Shaping a minibinder against KstR2

An arginine juts from a helix of KstR2, an HTH-type transcriptional repressor from Rhodobacterales, and meets the first helix of a 78-residue minibinder. Every structure and binding outcome here is computed; nothing has been measured.

Target sequence: MARKTGSHSEITGPKIKQSALELFARYGFAAVTMRQIAARVGVQAGAIYNYTPDKQALLFDLLHGNMADLLTRWGEEQVPSNPVAALDHFVAFHLDFHIQRPQLVFISYMELRNLTEENFKAIEEKRSRYEKIVYDMILKGVRSGDFQVPDAKITSFALLATLTGVVNWFREDGRLSSEELTRQYCALARQTLGVNALA

Starting binder: GFREIFREMNRLLDEYYRSDYSDEALARLYSFLKDGAPDVVRLFFEYPDTGSTEFKRKFYQFVFMYQYAKFEYLRRNS

Here is the predicted structure of the unmutated complex.
Amino acid sequence: MARKTGSHSEITGPKIKQSALELFARYGFAAVTMRQIAARVGVQAGAIYNYTPDKQALLFDLLHGNMADLLTRWGEEQVPSNPVAALDHFVAFHLDFHIQRPQLVFISYMELRNLTEENFKAIEEKRSRYEKIVYDMILKGVRSGDFQVPDAKITSFALLATLTGVVNWFREDGRLSSEELTRQYCALARQTLGVNALA
Amino acid sequence: GFREIFREMNRLLDEYYRSDYSDEALARLYSFLKDGAPDVVRLFFEYPDTGSTEFKRKFYQFVFMYQYAKFEYLRRNS
Repeated sequence: MARKTGSHSEITGPKIKQSALELFARYGFAAVTMRQIAARVGVQAGAIYNYTPDKQALLFDLLHGNMADLLTRWGEEQVPSNPVAALDHFVAFHLDFHIQRPQLVFISYMELRNLTEENFKAIEEKRSRYEKIVYDMILKGVRSGDFQVPDAKITSFALLATLTGVVNWFREDGRLSSEELTRQYCALARQTLGVNALA
Repeated sequence: GFREIFREMNRLLDEYYRSDYSDEALARLYSFLKDGAPDVVRLFFEYPDTGSTEFKRKFYQFVFMYQYAKFEYLRRNS
């Protein structure tokens, strides 16, 4: 009885990416070999090249794909027009996306050094688009009087760094639920942007 | 200089990986990033548009690594 070749191919590709993610996050990109990835998936070393040409391509696919997913998922959001409500919505979205992907976030920063110049530029293009969303939101609130910040560009970077850093300490089984985390970080973000506390 | 800061940052990260995330390697990494942070942060704020793509890459890594190392060090020593 012949095996269904298509079923194995559809499963193996995602397993290669997941195995590469786990190995890169654990040992660092430089220490991981294509043979180690193949072994973890359970395929012969040569077979892995049917799915990817090398580990640079795997690293790029992981990091670039994550940024593409982030931008696509944000594009599907129904963002409130009120700047404070939009801020709360962005915080909730950003936290939810990132706390589900701790290994991917980790290598997205720790392994930037291992991207080729060309691959980093492609990823940076998407990072800049995402950063611009925050920057434009802050500017809109400054113009409306809802936000008070010393410099919108510096503030947008600081806010993003603070929100992304949650993956370094948040635990599903810890003191705070993800819902409570979001409430705490919305309050923090509002304070950072000078939202009037009189309300 | 700043190129030396980023080179040493990456050497300490490799040491951290090779030691299987040991407490000793973490402490060295955290201490180094903490000492370097004022200079790296000051450069970013004083010259927000002066960085090449390569500086921006290294700055992203530095900021995240510092946050990681700080929280992880405090967690292990609390």

That arginine is the target's Arg113. Each step mutates the template, the best binder so far, and is compared with it.

What happens when N10S, L13V and D49E are made together? They are predicted to diminish binding sharply. In the binder's first helix, Ser10 keeps a backbone hydrogen bond to target Arg113 but loses Asn10's packing against it, while Val13 still touches it. Loop position 49 has no steady contact either way. Thinner cover for the arginine may contribute, and the starting design remains the template.

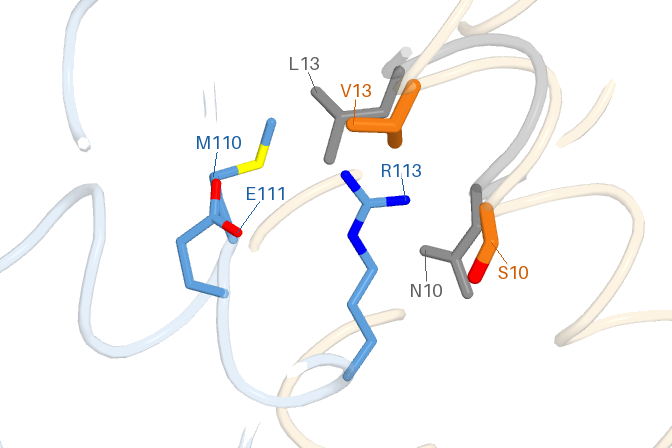
L13V and N10S near target Met110, Glu111 and Arg113, with old side chains gray, new ones orange and target residues blue. The close-ups each come from a single predicted structure, whose polar contacts are dashed; the text follows the consensus of the predictions, so the two can differ.

How do F45V, R57Y and V63Q fare? Predicted binding diminishes greatly, so they are dropped. Arg57, in the binder's third helix, hydrogen-bonds to the backbone of target Leu112 and Leu115; tyrosine touches more residues but makes neither bond. Val45 only grazes target Ile154, and polar Gln63 gives up valine's contact with target Phe157.

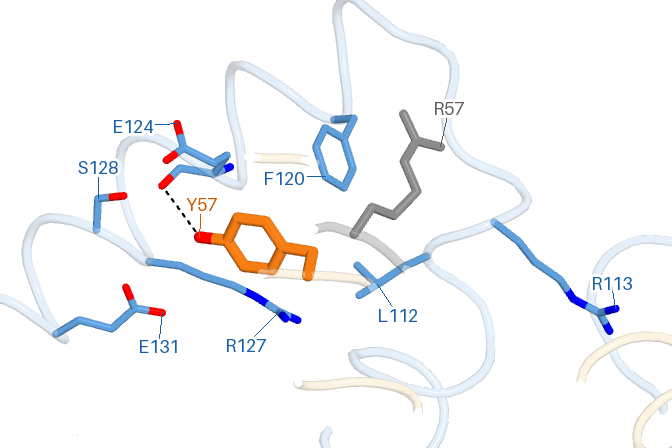
R57Y near target Leu112, Phe120, Glu124 and Arg127.

What about F44I, F64V and F71V? This trio is predicted to diminish binding heavily and is set aside. Binder Phe64, in the third helix, fills a largely hydrophobic pocket of target Val105, Phe106, Tyr109, Met110, Thr164, Val167 and Asn168. Valine reaches only Tyr109, probably leaving a cavity. Ile44 also loses target Phe157, and Val71 loses target Asn168.

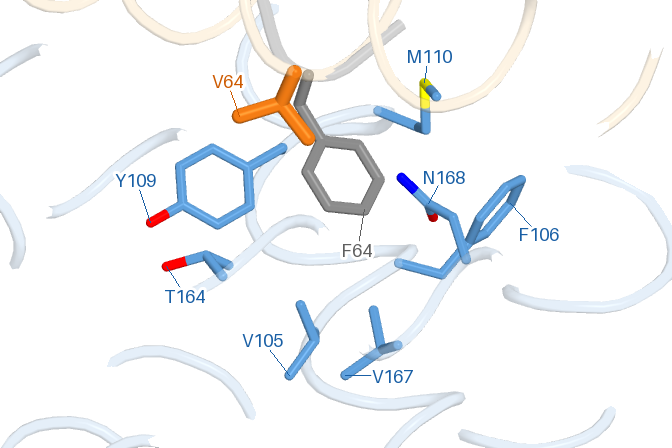
F64V amid target Val105, Phe106, Tyr109, Met110 and Asn168.

Where do P48R, R57I and Y68A lead? Modelled binding diminishes steeply, and the template stands. The complex cannot be placed reliably, so the new contacts are unknown. Isoleucine cannot supply binder Arg57's side-chain hydrogen bonds, and alanine removes the Tyr68 ring that rests against target Phe106, Met110 and Asn168; either loss might matter.

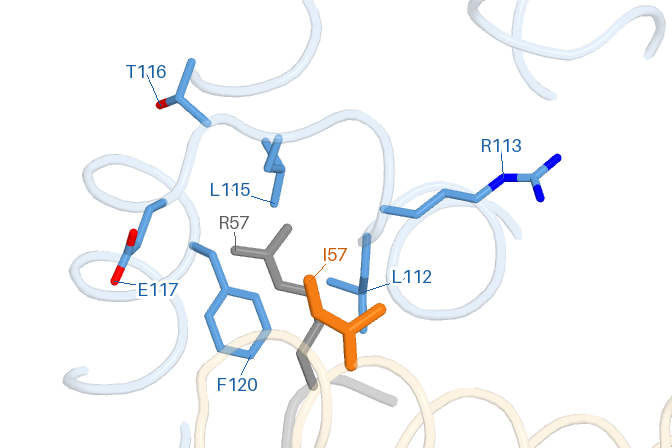
R57I near target Leu112, Leu115 and Phe120.

What follows from K56H, Y60R and Q67R, all in the binder's third helix? Predicted binding is about unchanged, and none is adopted. Arg60 turns tyrosine's hydrogen bonds with target Glu124 and Glu131 into salt bridges, though it approaches the like-charged target Arg127. However, His56 loses lysine's bridge to Glu124, and Arg67 loses glutamine's bond to the backbone of target Ala161. Gains and losses may cancel.

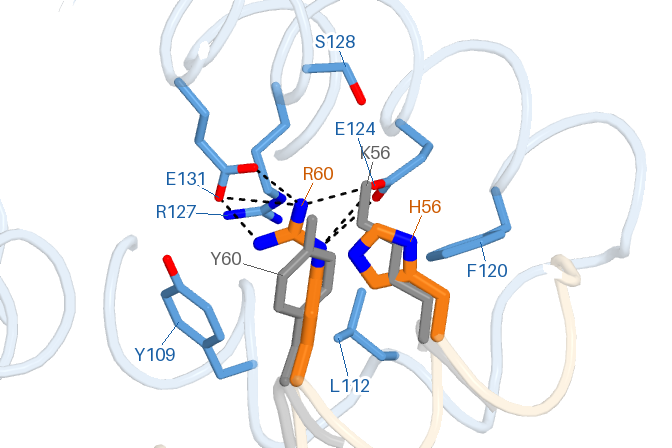
Y60R and K56H near target Glu124, Arg127 and Glu131.

And if Y60R is paired with F71A? The pair is predicted to boost binding and enters the template. Binder Arg60 again bridges both target glutamates, now with Lys56 and Gln67 left in place. Ala71 gives up target Trp169 but keeps Asn168. Matching the acidic patch is a plausible explanation, although neither mutation is tested alone.

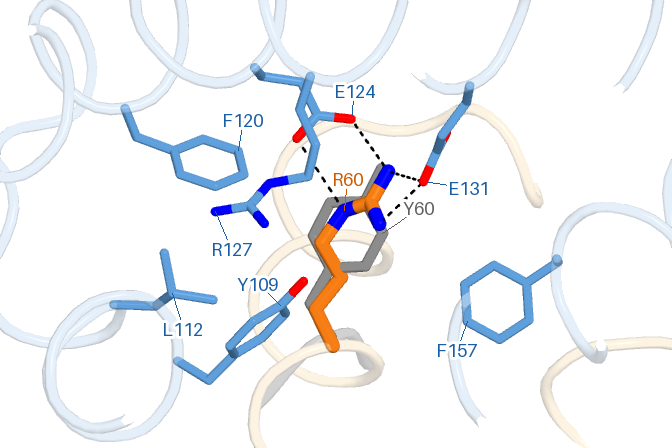
Y60R near target Tyr109, Glu124, Arg127 and Glu131.

What do Y17F, Q61N and F64W do? They greatly diminish predicted binding and are discarded. Without its hydroxyl, binder residue 17 loses a hydrogen bond to target Glu111. Asn61 trades contact with target Met110 for a bond to the backbone of target Tyr109. Trp64 misses Phe106 and Val167 in the target's pocket, suggesting that the larger ring fits poorly.

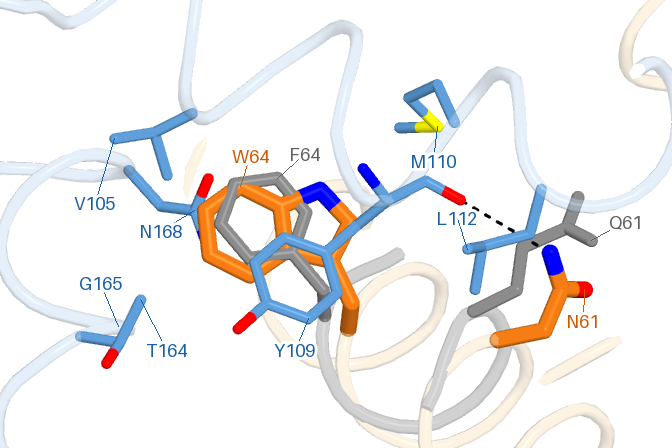
F64W and Q61N near target Val105, Tyr109, Met110 and Asn168.

How does the interface respond to Y17S and Q67Y? Binding is predicted to diminish severely, so the template stays. Serine seems too short to replace binder Tyr17, which lies against target Tyr27 and Gly28 and bonds to Glu111. Tyr67 merely brushes target Ala161, without glutamine's backbone bond. Binder Phe64 and Tyr68 both lose target Met110, so the disturbance appears to spread.

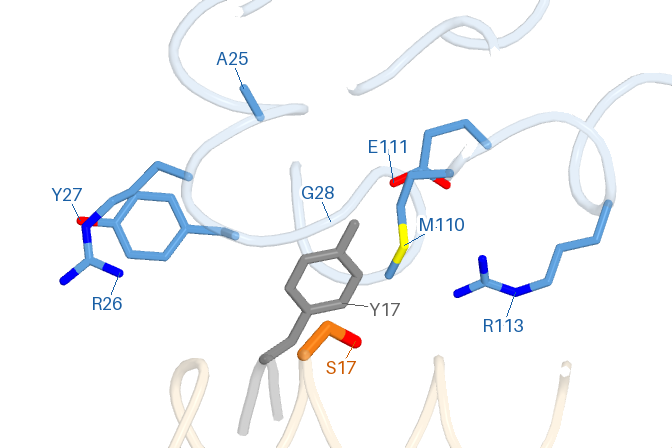
Y17S near target Tyr27, Gly28, Glu111 and Arg113.

What comes of R60E with F64I? Predicted binding diminishes by a wide margin, and both are rejected. Binder Glu60 pairs with target Arg127, but forfeits the bridges to target Glu124 and Glu131 and sits near the latter's negative charge. Ile64 gains a backbone bond to target Asn168 yet fills much less of the pocket.

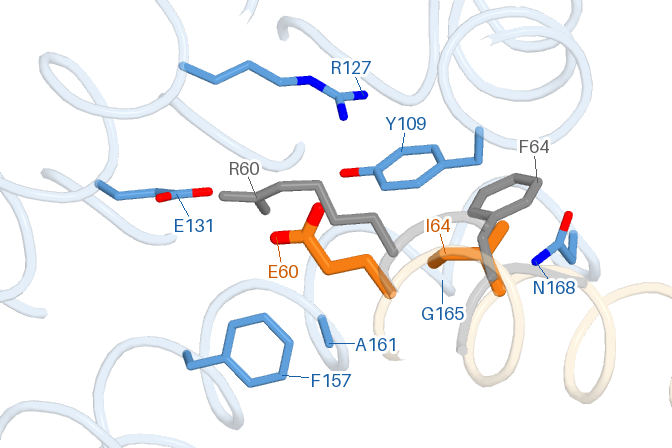
F64I and R60E near target Tyr109, Arg127, Glu131 and Asn168.

What is the effect of R7D, D20G and T53L? Modelled binding holds roughly level, and the template is unchanged. Binder position 7 has no steady contact before or after. Gly20 loses a salt bridge from the binder's loop to target Arg26, while Leu53, in the third helix, adds target Glu124 to its contacts with Phe120 and Lys121. These effects may offset each other, or both may be small.

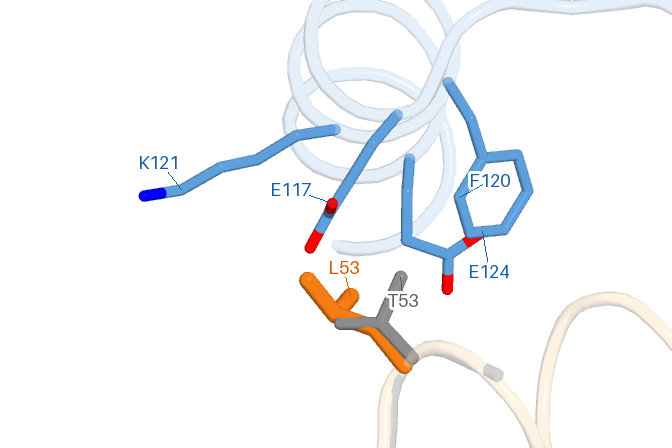
T53L near target Phe120, Lys121 and Glu124.

How about Y17I, Y21E and F64I? Together they are predicted to diminish binding drastically and go no further. No dependable binding arrangement emerges to explain why. Three aromatic rings leave the binder's interface at once, including the pocket-filling Phe64 and the Tyr21 that lies against target Arg26.

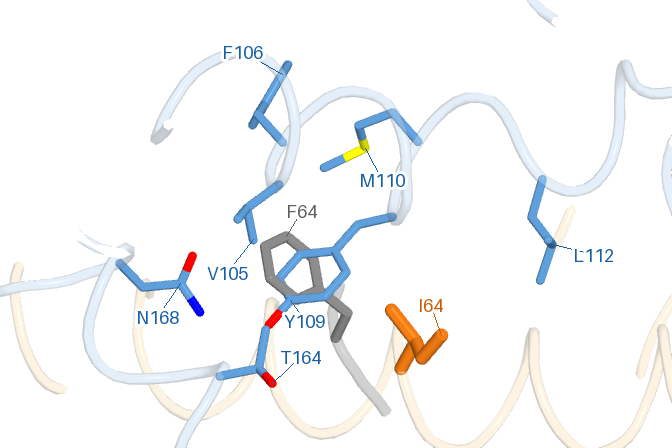
F64I near target Phe106, Tyr109, Met110 and Thr164.

What results from Y21R, T53L and M65V? The set boosts predicted binding and joins the template. Binder Arg21 keeps a bond to the backbone of target Arg26 despite their like charges, Leu53 again reaches target Glu124, and Val65 retains target Met110. Binder Leu13, Phe44 and Gln61 gain packing, while Tyr17 loses its bond to target Glu111. A snugger fit may be responsible, but no single mutation can be credited.

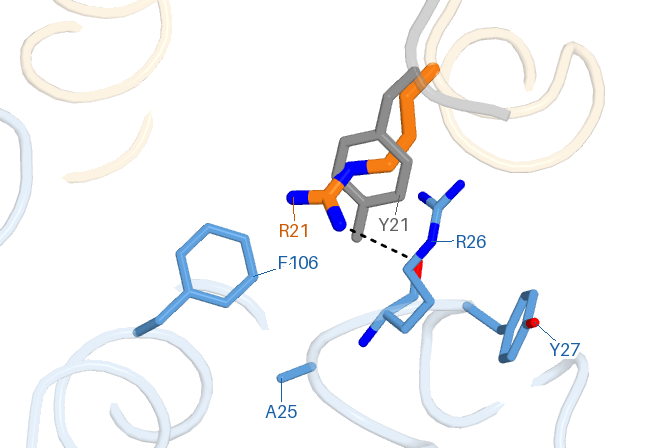
Y21R near target Ala25, Arg26 and Tyr27.

What do R60M, Q61L and Y68L bring? They are predicted to diminish binding and are not kept. Binder Met60 touches target Leu112 and Phe120 but cannot bridge the glutamates. Leu61 loses glutamine's bond to the backbone of target Met110, while Leu68 keeps tyrosine's partners. The lost polar interactions seem the likelier cause.

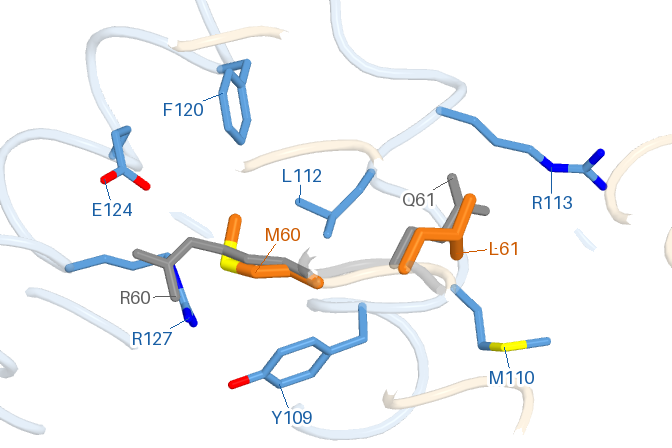
R60M and Q61L near target Met110, Leu112, Glu124 and Arg127.

How do Y17Q, R57K and Q61A turn out? Expected binding diminishes sharply, leaving the template as it is. Binder Gln17 abandons target Tyr27 and Gly28 for a hydrogen bond to Arg113. Lys57 preserves the charge and packing but not arginine's backbone bonds, suggesting that charge alone is insufficient here. Ala61 has only faint contacts.

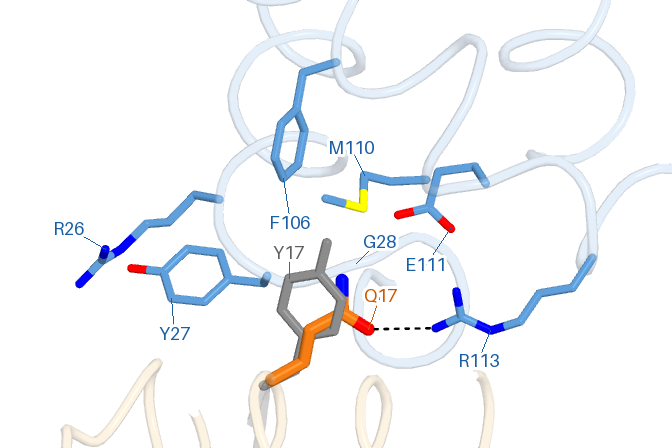
Y17Q near target Tyr27, Gly28 and Arg113.

What happens with P48M, S52D and K58M? They are predicted to boost binding and are carried forward. In the binder's second helix, Pro48 scarcely reaches target Lys153; methionine nestles against Lys153 and Ile154 and makes a backbone hydrogen bond with the lysine. Binder Asp49 now forms a salt bridge to Lys153 too. Asp52 and Met58 make no steady target contact, though they could help indirectly.

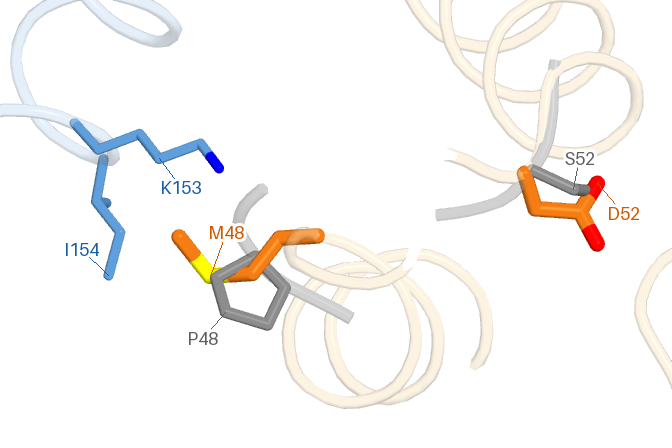
P48M and S52D near target Lys153 and Ile154.

This design is the best overall, with a confidently modelled interface and predicted binding far above the start. It carries Y21R, P48M, S52D, T53L, K58M, Y60R, M65V and F71A.

Final binder: GFREIFREMNRLLDEYYRSDRSDEALARLYSFLKDGAPDVVRLFFEYMDTGDLEFKRMFRQFVFVYQYAKAEYLRRNS

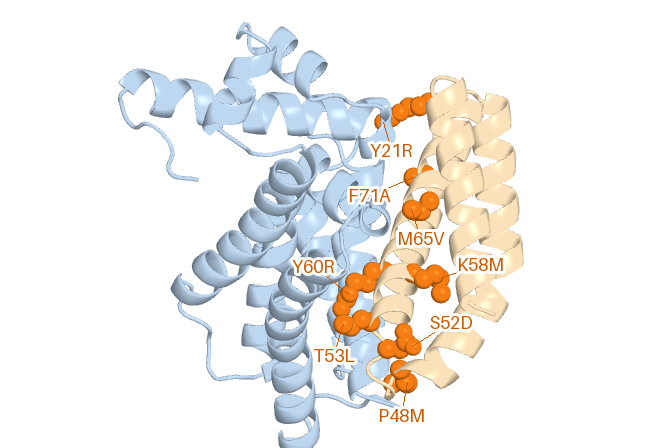
The final complex, with the target pale blue, the binder pale orange and side chains that differ from the start as orange spheres.

What does this target want? Since mutations come in groups, each preference is an inference. The predictions favor a binder whose third helix places phenylalanine at 64 in the pocket around target Tyr109 and Met110, arginine at 57 against the backbone of target Leu112 and Leu115, and arginine at 60 between target Glu124 and Glu131. Binder Lys56, Gln61 and Gln67 add polar links, and Tyr68 flanks the pocket.

Elsewhere, they favor binder Asn10, Leu13 and Asp14 around target Arg113, Tyr17 over target Tyr27 and Gly28, and hydrophobic side chains at 44, 45 and 48 facing target Phe157, Ile154 and Lys153. Binder positions 21, 53, 65 and 71 tolerate change. The predictions argue against shrinking or enlarging Phe64, replacing Arg57 or Tyr17, and putting an acidic or nonpolar side chain at 60.